Mutating a nanobody against a PAAR motif-containing protein

The target was a PAAR motif-containing protein from Pseudomonadota: MVRRYDIFKGDKTTEDGTVTGGDPLDRIGDQEQAYEGDDVWCPKCQSVGHIVCDGPRRSMKGPDGREGALSDDLCVCKCEPSPRLIPSQYTSYVDA

The starting nanobody, numbered sequentially along its chain, was: AVQLQASGGGFVQPGGSLRLSCAASGFISDVKVYGWFRQAPGKEREFVSAIDTVKGNTYYADSVKGRFTISRDNSKNTVYLQMNSLRAEDTATYYCAANLRFRHELEGQYNYWGQGTQVTVSS

Structure prediction before any mutation:
Amino acid sequence: MVRRYDIFKGDKTTEDGTVTGGDPLDRIGDQEQAYEGDDVWCPKCQSVGHIVCDGPRRSMKGPDGREGALSDDLCVCKCEPSPRLIPSQYTSYVDA
Amino acid sequence: AVQLQASGGGFVQPGGSLRLSCAASGFISDVKVYGWFRQAPGKEREFVSAIDTVKGNTYYADSVKGRFTISRDNSKNTVYLQMNSLRAEDTATYYCAANLRFRHELEGQYNYWGQGTQVTVSS
Repeated sequence: MVRRYDIFKGDKTTEDGTVTGGDPLDRIGDQEQAYEGDDVWCPKCQSVGHIVCDGPRRSMKGPDGREGALSDDLCVCKCEPSPRLIPSQYTSYVDA
Repeated sequence: AVQLQASGGGFVQPGGSLRLSCAASGFISDVKVYGWFRQAPGKEREFVSAIDTVKGNTYYADSVKGRFTISRDNSKNTVYLQMNSLRAEDTATYYCAANLRFRHELEGQYNYWGQGTQVTVSS
């Protein structure tokens, strides 16, 4: 079992990128859950990447059928290797 | 807080049908997913079915697909589980649960749980 933390709009990447997408219908307070395919700005390669799910998980699809983003998911942008997503909180998670 | 009341369990012969109900009350406007779980004696609780409150998407464990149907009556804040073609292995205590997040399979992530209702499938 691996604990993986939910990723929200505004969360950072390992290359100081920022998750810019999120779903306003799936929130904890003002924090909008990010999903696979959501935009991520990457300042290292100066491109807009997108979230790609990676690693062990249980399927946690939102209302439009996209998988919820988790800590260590990929920011697929022009960087090689792809940056990883960093959670901003440790209270909302899944054990996979 | 959300209160959940499950009902509709009972004894049924193999091949028979039952319909479970889960009435929800309290602060239900924030509920995103209602789920059904079951636990047979000596077994871990397992996911059965779920329905979301935004688009009504439904989810089923592989073991019940084609036999069970989850539905929701928004006007009565009640979730139903229609169980057809019941088998001995469906014998369990059935629990309904509510989640404030879009989480449908992870029992540990559900915020509120009802008391169980017993389903026994035996000839």

Every structure and binding effect here was computed, and only experiments could confirm them.

Design 1. Asn57Asp, Phe102Asp, Arg103His and His104Tyr together made a poorer predicted binder than the starting nanobody, our parent sequence. The first mutation lay in the binding loop CDR2 and the rest in CDR3. Neither molecule could be placed reliably on the target, so no contacts explained the difference. The parent sequence stayed.

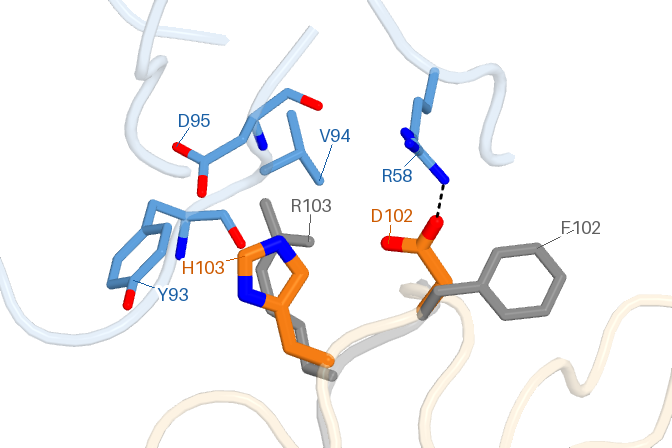
Phe102Asp and Arg103His are overlaid near target Arg58, Tyr93, Val94 and Asp95, with old side chains gray, new ones orange and target residues blue. Throughout, dashed lines are the polar contacts of just the one model drawn; the text follows the consensus of the predictions, so the two can differ.

Design 2. Val54Leu in CDR2, with Arg101His, Phe102Val and Leu106Val in CDR3, also gave a poorer predicted binder. Its position on the target was again uncertain, which left the cause unknown, and the mutations were dropped.

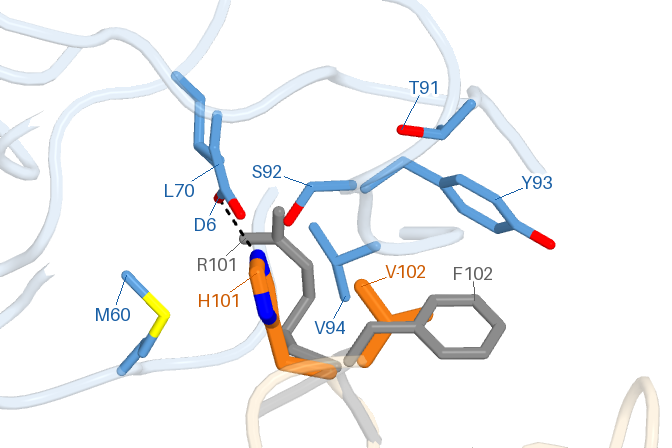
An overlay shows Arg101His and Phe102Val near target Asp6, Met60, Leu70 and Tyr93.

Design 3. With His104Gln and Leu106Asp in CDR3, the nanobody was a better predicted binder. A defined binding mode now emerged. Gln104 rested against target Lys61 and hydrogen-bonded to its backbone, while Asp106 lay against target Arg58 and formed a salt bridge with it. A carboxylate complements arginine's positive charge as leucine cannot, which plausibly helped, although either mutation could have driven the gain. This design became the parent sequence.

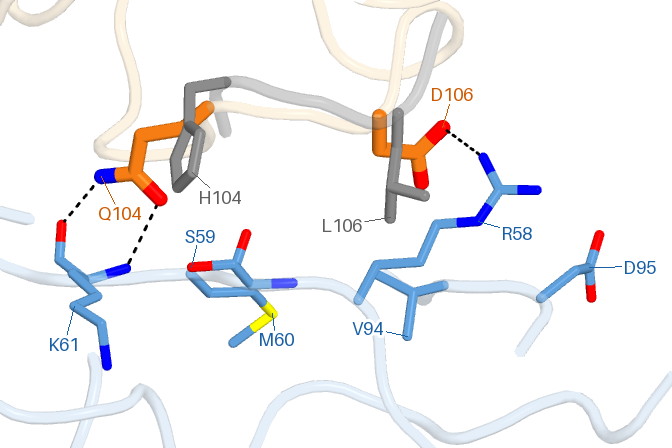
Leu106Asp and His104Gln appear with target Arg58 through Lys61, Val94 and Asp95.

Design 4. Val33Thr in CDR1, Asp52Asn and Lys55Gly in CDR2, and Glu105Asp in CDR3 produced a far better predicted binder. Glu105 had simply leaned on target Ser59. The shorter Asp105 kept that contact, hydrogen-bonded to the serine's backbone, and engaged target Arg58 through a salt bridge and a hydrogen bond from its own backbone. Next door, binder Gln104 settled against Ser59 and paired with it, backbone to backbone.

In CDR2, Asp52 had lacked a steady partner, whereas Asn52, whose amide can donate hydrogen bonds, bonded to the backbone of target Lys61 and Gly62. Gly55 gave up most of the lysine's contact with target Pro63, and position 33 made no lasting contact before or after. The new bonds suggested that positions 52 and 105 mattered, but neither mutation was tested alone. All four entered the parent sequence.

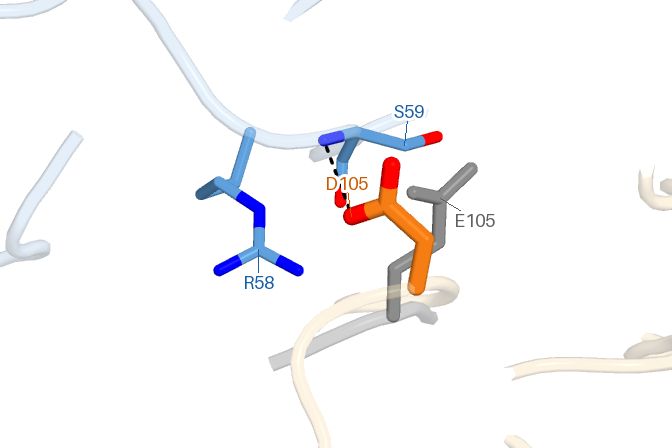
Glu105Asp is shown beside target Arg58 and Ser59.

Design 5. Asn57Leu and Asp105Tyr yielded a poorer predicted binder than this new parent sequence. Asn57 had only grazed the target loop from Gly62 to Gly65, and leucine found a contact with target Lys61. Tyr105 lay against target Arg58 and Met60 but lacked the aspartate's salt bridge and hydrogen bonds, and binder Gln104 lost its hold on target Ser59. The added packing apparently could not repay those losses, and neither mutation was kept.

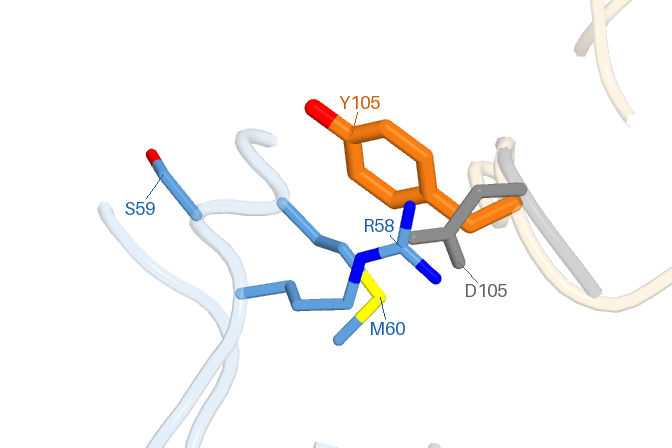
Asp105Tyr is overlaid beside target Arg58, Ser59 and Met60.

Design 6. Combining Val54Asn, Asn57His, Arg101Tyr and Phe102Met made a far poorer predicted binder. In the parent sequence, Arg101 formed salt bridges with target Asp6 and Asp26, touched Ile28 and hydrogen-bonded to Gln33. Binder Phe102 covered target Asp26, Gly62 and Pro63, and binder Val54 also met that proline. The variant could not be positioned with confidence, so lost charge pairing and hydrophobic packing were only possible explanations. It was set aside.

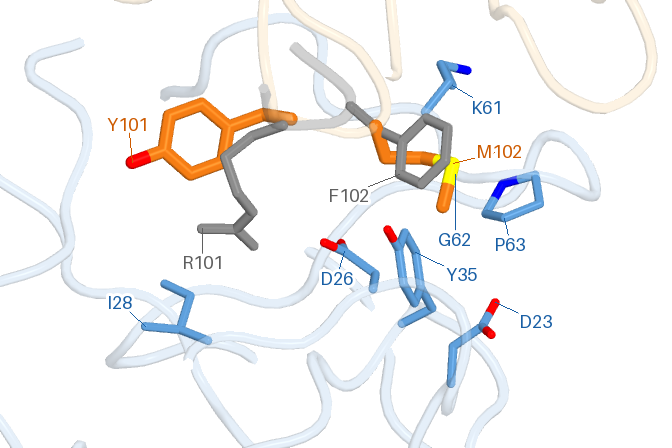
Phe102Met and Arg101Tyr are superimposed near target Asp26, Ile28, Tyr35, Gly62 and Pro63.

Design 7. Phe102His and Asp105Pro left the nanobody a much poorer predicted binder, and no dependable complex emerged. Histidine offered a smaller, more polar ring where phenylalanine had met target Pro63. Proline has neither a negative charge for target Arg58 nor a backbone NH, and it restricts loop shape. Either change might have unseated CDR3, and both were discarded.

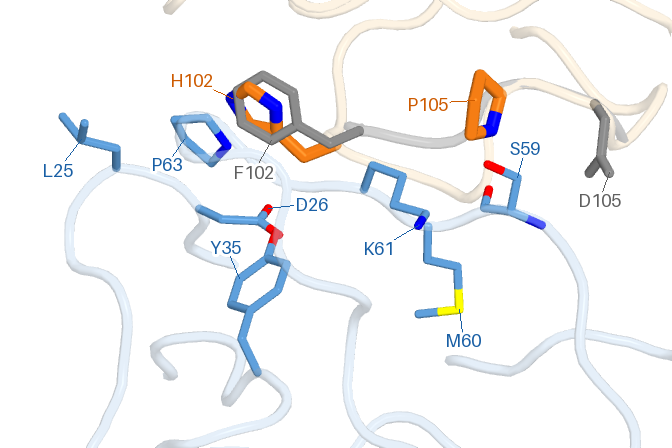
Phe102His and Asp105Pro are overlaid near target Asp26, Ser59, Met60 and Pro63.

Design 8. At the same positions, Phe102Ile and Asp105Trp gave a far poorer predicted binder. The nanobody shifted on the target, with Ile102 reaching target Pro63 but no longer Asp26 or Gly62. Trp105 still touched target Arg58 and bonded to the Ser59 backbone, but could form no salt bridge. Elsewhere, binder Asn52 lost its bond to target Gly62, binder Tyr59 left target Lys61, and binder Gln104 lost its backbone pairing. Local changes in shape seemed to have disturbed both loops. The parent sequence stood.

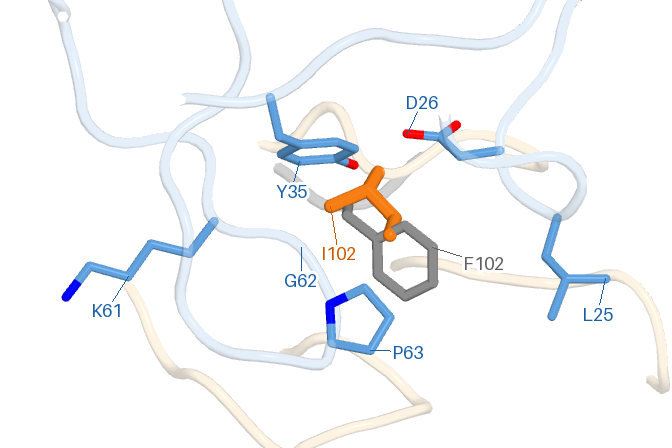
Phe102Ile is shown among target Leu25, Asp26, Tyr35, Gly62 and Pro63.

Design 9. The nanobody carrying Asn57His and Arg101Leu was a much poorer predicted binder. His57 actually gained contacts, bonding to the backbone of target Pro63 and resting on Asp64 and Gly65. Leu101 preserved the contact with target Ile28 but lost the salt bridges to Asp6 and Asp26 and the hydrogen bond to Gln33. The likeliest reading was that this acidic patch needed arginine's charged tip as well as its hydrocarbon stem, although a cost from His57 could not be excluded. Neither mutation went forward.

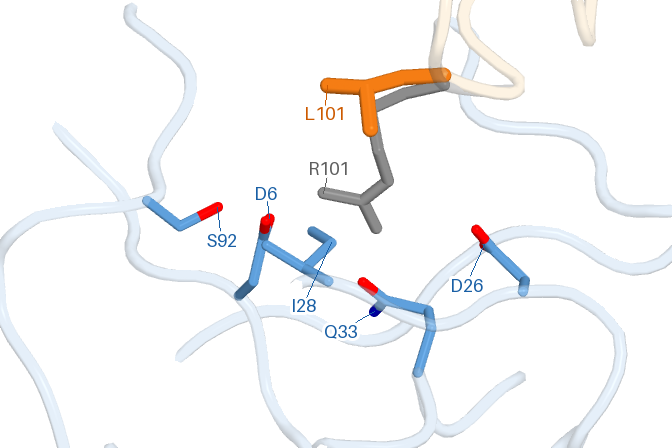
Arg101Leu appears with target Asp6, Asp26, Ile28, Gln33 and Ser92.

Design 10. Tyr59Asp in CDR2, together with Phe102Gln, Arg103Trp and Asp105Gln, resulted in a far poorer predicted binder. Arg103 had formed a salt bridge with target Asp6 and lain against Met60. These mutations removed that charge, the charge facing target Arg58, and the rings resting on target Lys61 and Pro63. With no trustworthy placement for the variant, the loss could not be apportioned. The parent sequence was retained.

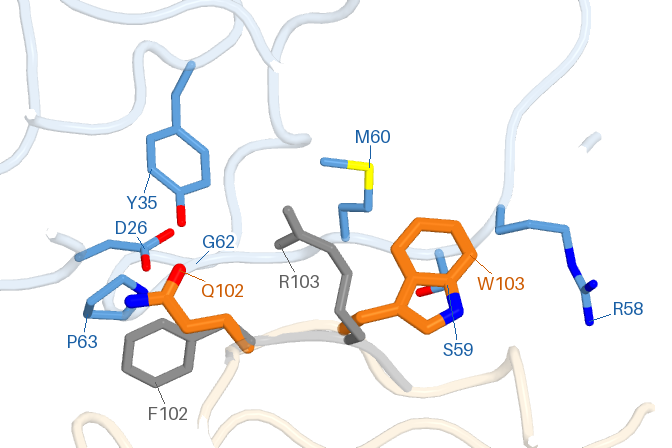
An overlay shows Phe102Gln and Arg103Trp near target Asp26, Tyr35, Met60 and Pro63.

Design 11. Asn52Asp, Gln104Glu, Asp105Tyr and Gly108Asn made a far poorer predicted binder, whose binding mode was unresolved. The amides at 52 and 104 had bonded to the target backbone, and the similarly shaped carboxylates cannot donate hydrogen bonds, which may have mattered. However, Tyr105 also removed a salt bridge, and replacing Gly108, which had no steady target contact, could have altered the loop. All four were dropped.

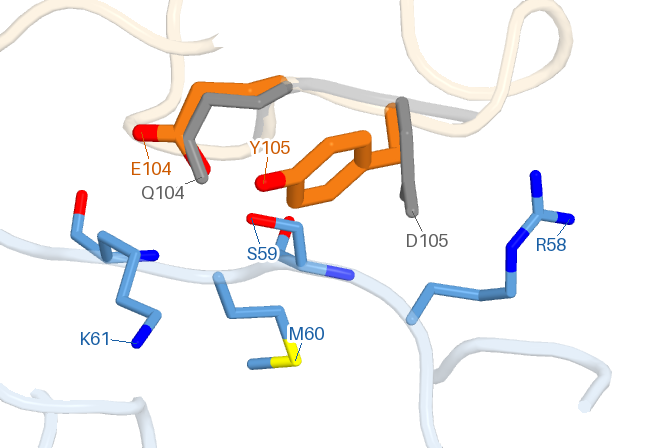
Asp105Tyr and Gln104Glu are superimposed beside target Arg58 through Lys61.

Design 12. With Asn52Ile, Asn57Arg, Arg101Leu and Asp106Glu, the result was a much poorer predicted binder. Its modelled position was too uncertain to supply contacts. Glu106 at least preserved a negative charge, but isoleucine could not reproduce asparagine's side-chain hydrogen bonds, and leucine again removed a positive partner for target Asp6 and Asp26. Both were plausible costs, and the parent sequence remained.

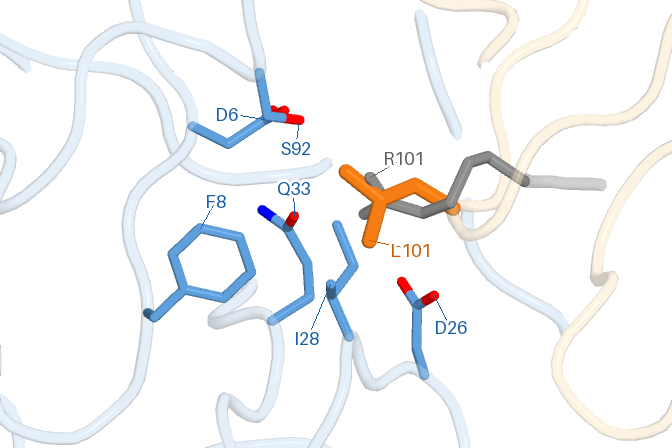
Arg101Leu is shown near target Asp6, Phe8, Asp26, Ile28 and Gln33.

Design 13. Asn52Ala, Gly55Val, Arg101His and Phe102Trp produced a far poorer predicted binder, with no convincing fit to the target. Histidine is shorter than arginine and mostly neutral, so it probably served the acidic patch badly. Keeping an aromatic ring at 102 did not rescue this combination, though tryptophan's own effect remained unknown. The design was not kept.

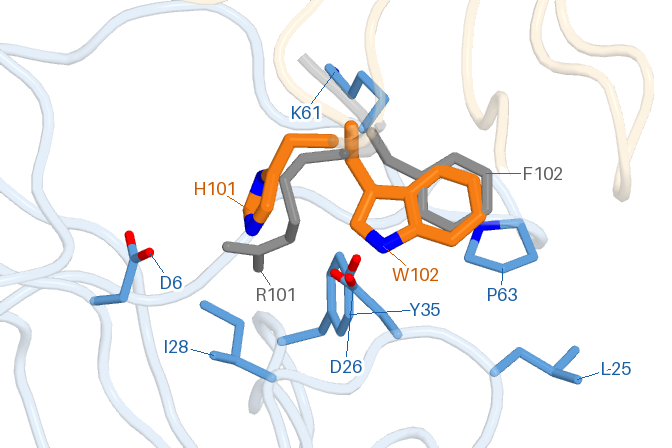
Phe102Trp and Arg101His are overlaid near target Asp6, Asp26, Ile28 and Pro63.

Design 14. Gln104Ser and Asp105Ser gave a much poorer predicted binder. Where glutamine had bonded to target Ser59 and Lys61, Ser104 merely brushed target Ser59 and Met60. Ser105 touched target Arg58 without the former polar bonds. Binder Asp106 also left that arginine and bonded to the backbone of target Asp95, while binder Asn52 lost its bond to target Gly62. Binder Tyr59 gained contacts with target Ser59 and Lys61, evidently not enough to compensate. Small polar side chains seemed unable to sustain this network, and both were dropped.

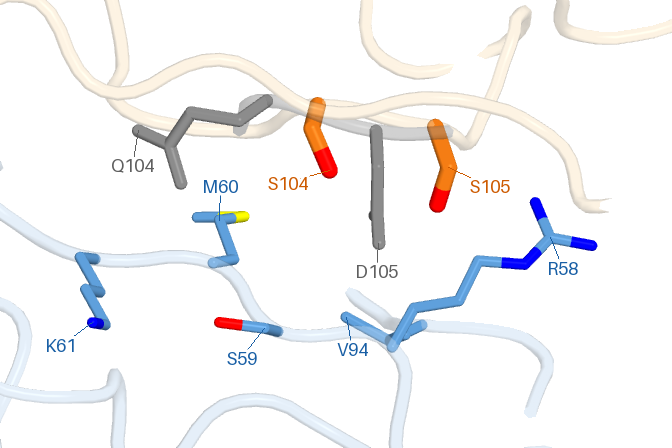
Gln104Ser and Asp105Ser appear with target Arg58 through Lys61 and Val94.

Design 15. After Gly55Ser and Asp106Asn, the nanobody was a poorer predicted binder. Position 55 still only skimmed target Pro63. Asn106 stayed against target Arg58 but lost the salt bridge, and binder Asn52 lost its bond to the backbone of target Lys61. Because asparagine nearly matches aspartate in shape, this suggested that the charge at 106 was useful, although the disturbance in CDR2 may also have contributed. The parent sequence was unchanged.

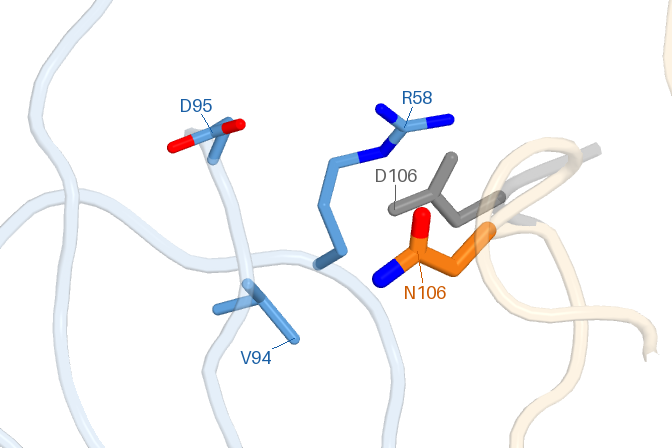
Asp106Asn is shown beside target Arg58, Val94 and Asp95.

Design 16. Arg103Thr and Asp106Trp made a far poorer predicted binder. The nanobody adopted a different binding mode. Position 103 exchanged its contacts with target Asp6 and Met60 for a bond from its backbone to target Asp26, and Trp106 lay on target Pro63 instead of Arg58. Removing these charged anchors probably undermined the earlier arrangement, and the mutations were discarded.

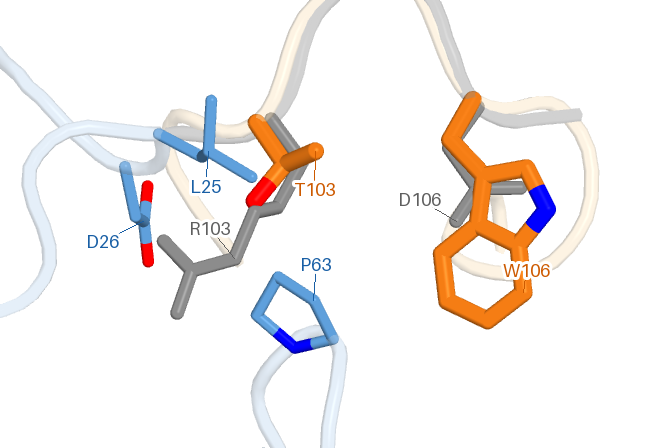
Arg103Thr and Asp106Trp are overlaid near target Leu25, Asp26 and Pro63.

The best overall was design 4, a far better predicted binder than the start, with an interface modelled at moderate confidence. It carried Val33Thr, Asp52Asn, Lys55Gly, His104Gln, Glu105Asp and Leu106Asp.

Its sequence was: AVQLQASGGGFVQPGGSLRLSCAASGFISDVKTYGWFRQAPGKEREFVSAINTVGGNTYYADSVKGRFTISRDNSKNTVYLQMNSLRAEDTATYYCAANLRFRQDDEGQYNYWGQGTQVTVSS

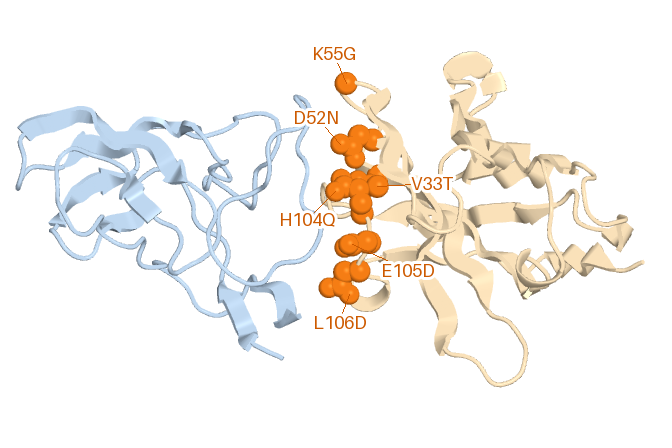
The whole final complex shows the target in pale blue, the binder in pale orange and the side chains that differ from the start as orange spheres.

So what did this target want? The predictions favored a CDR3 with positive charge at one end of its contact stretch and negative charge at the other. Binder Arg101 and Arg103 faced the acidic patch formed by target Asp6 and Asp26, while binder Asp105 and Asp106 faced target Arg58. Between them, Phe102 supplied a ring against target Asp26, Gly62 and Pro63, and Gln104 supplied a long, neutral amide along target Ser59 to Lys61.

CDR2 supported this with an amide at 52 for the target backbone, a small hydrophobic side chain at 54 for target Pro63, and an aromatic one at 59 for target Lys61. Binder Gln109 bonded to the backbone of target Tyr93 but was never varied.

The predictions disfavored designs that neutralized the charged anchors, replaced Phe102, or traded the amides for acidic, smaller or hydrophobic side chains, even when new contacts appeared elsewhere. Because mutations always came in groups, these preferences were better supported as a pattern than as rules for single positions.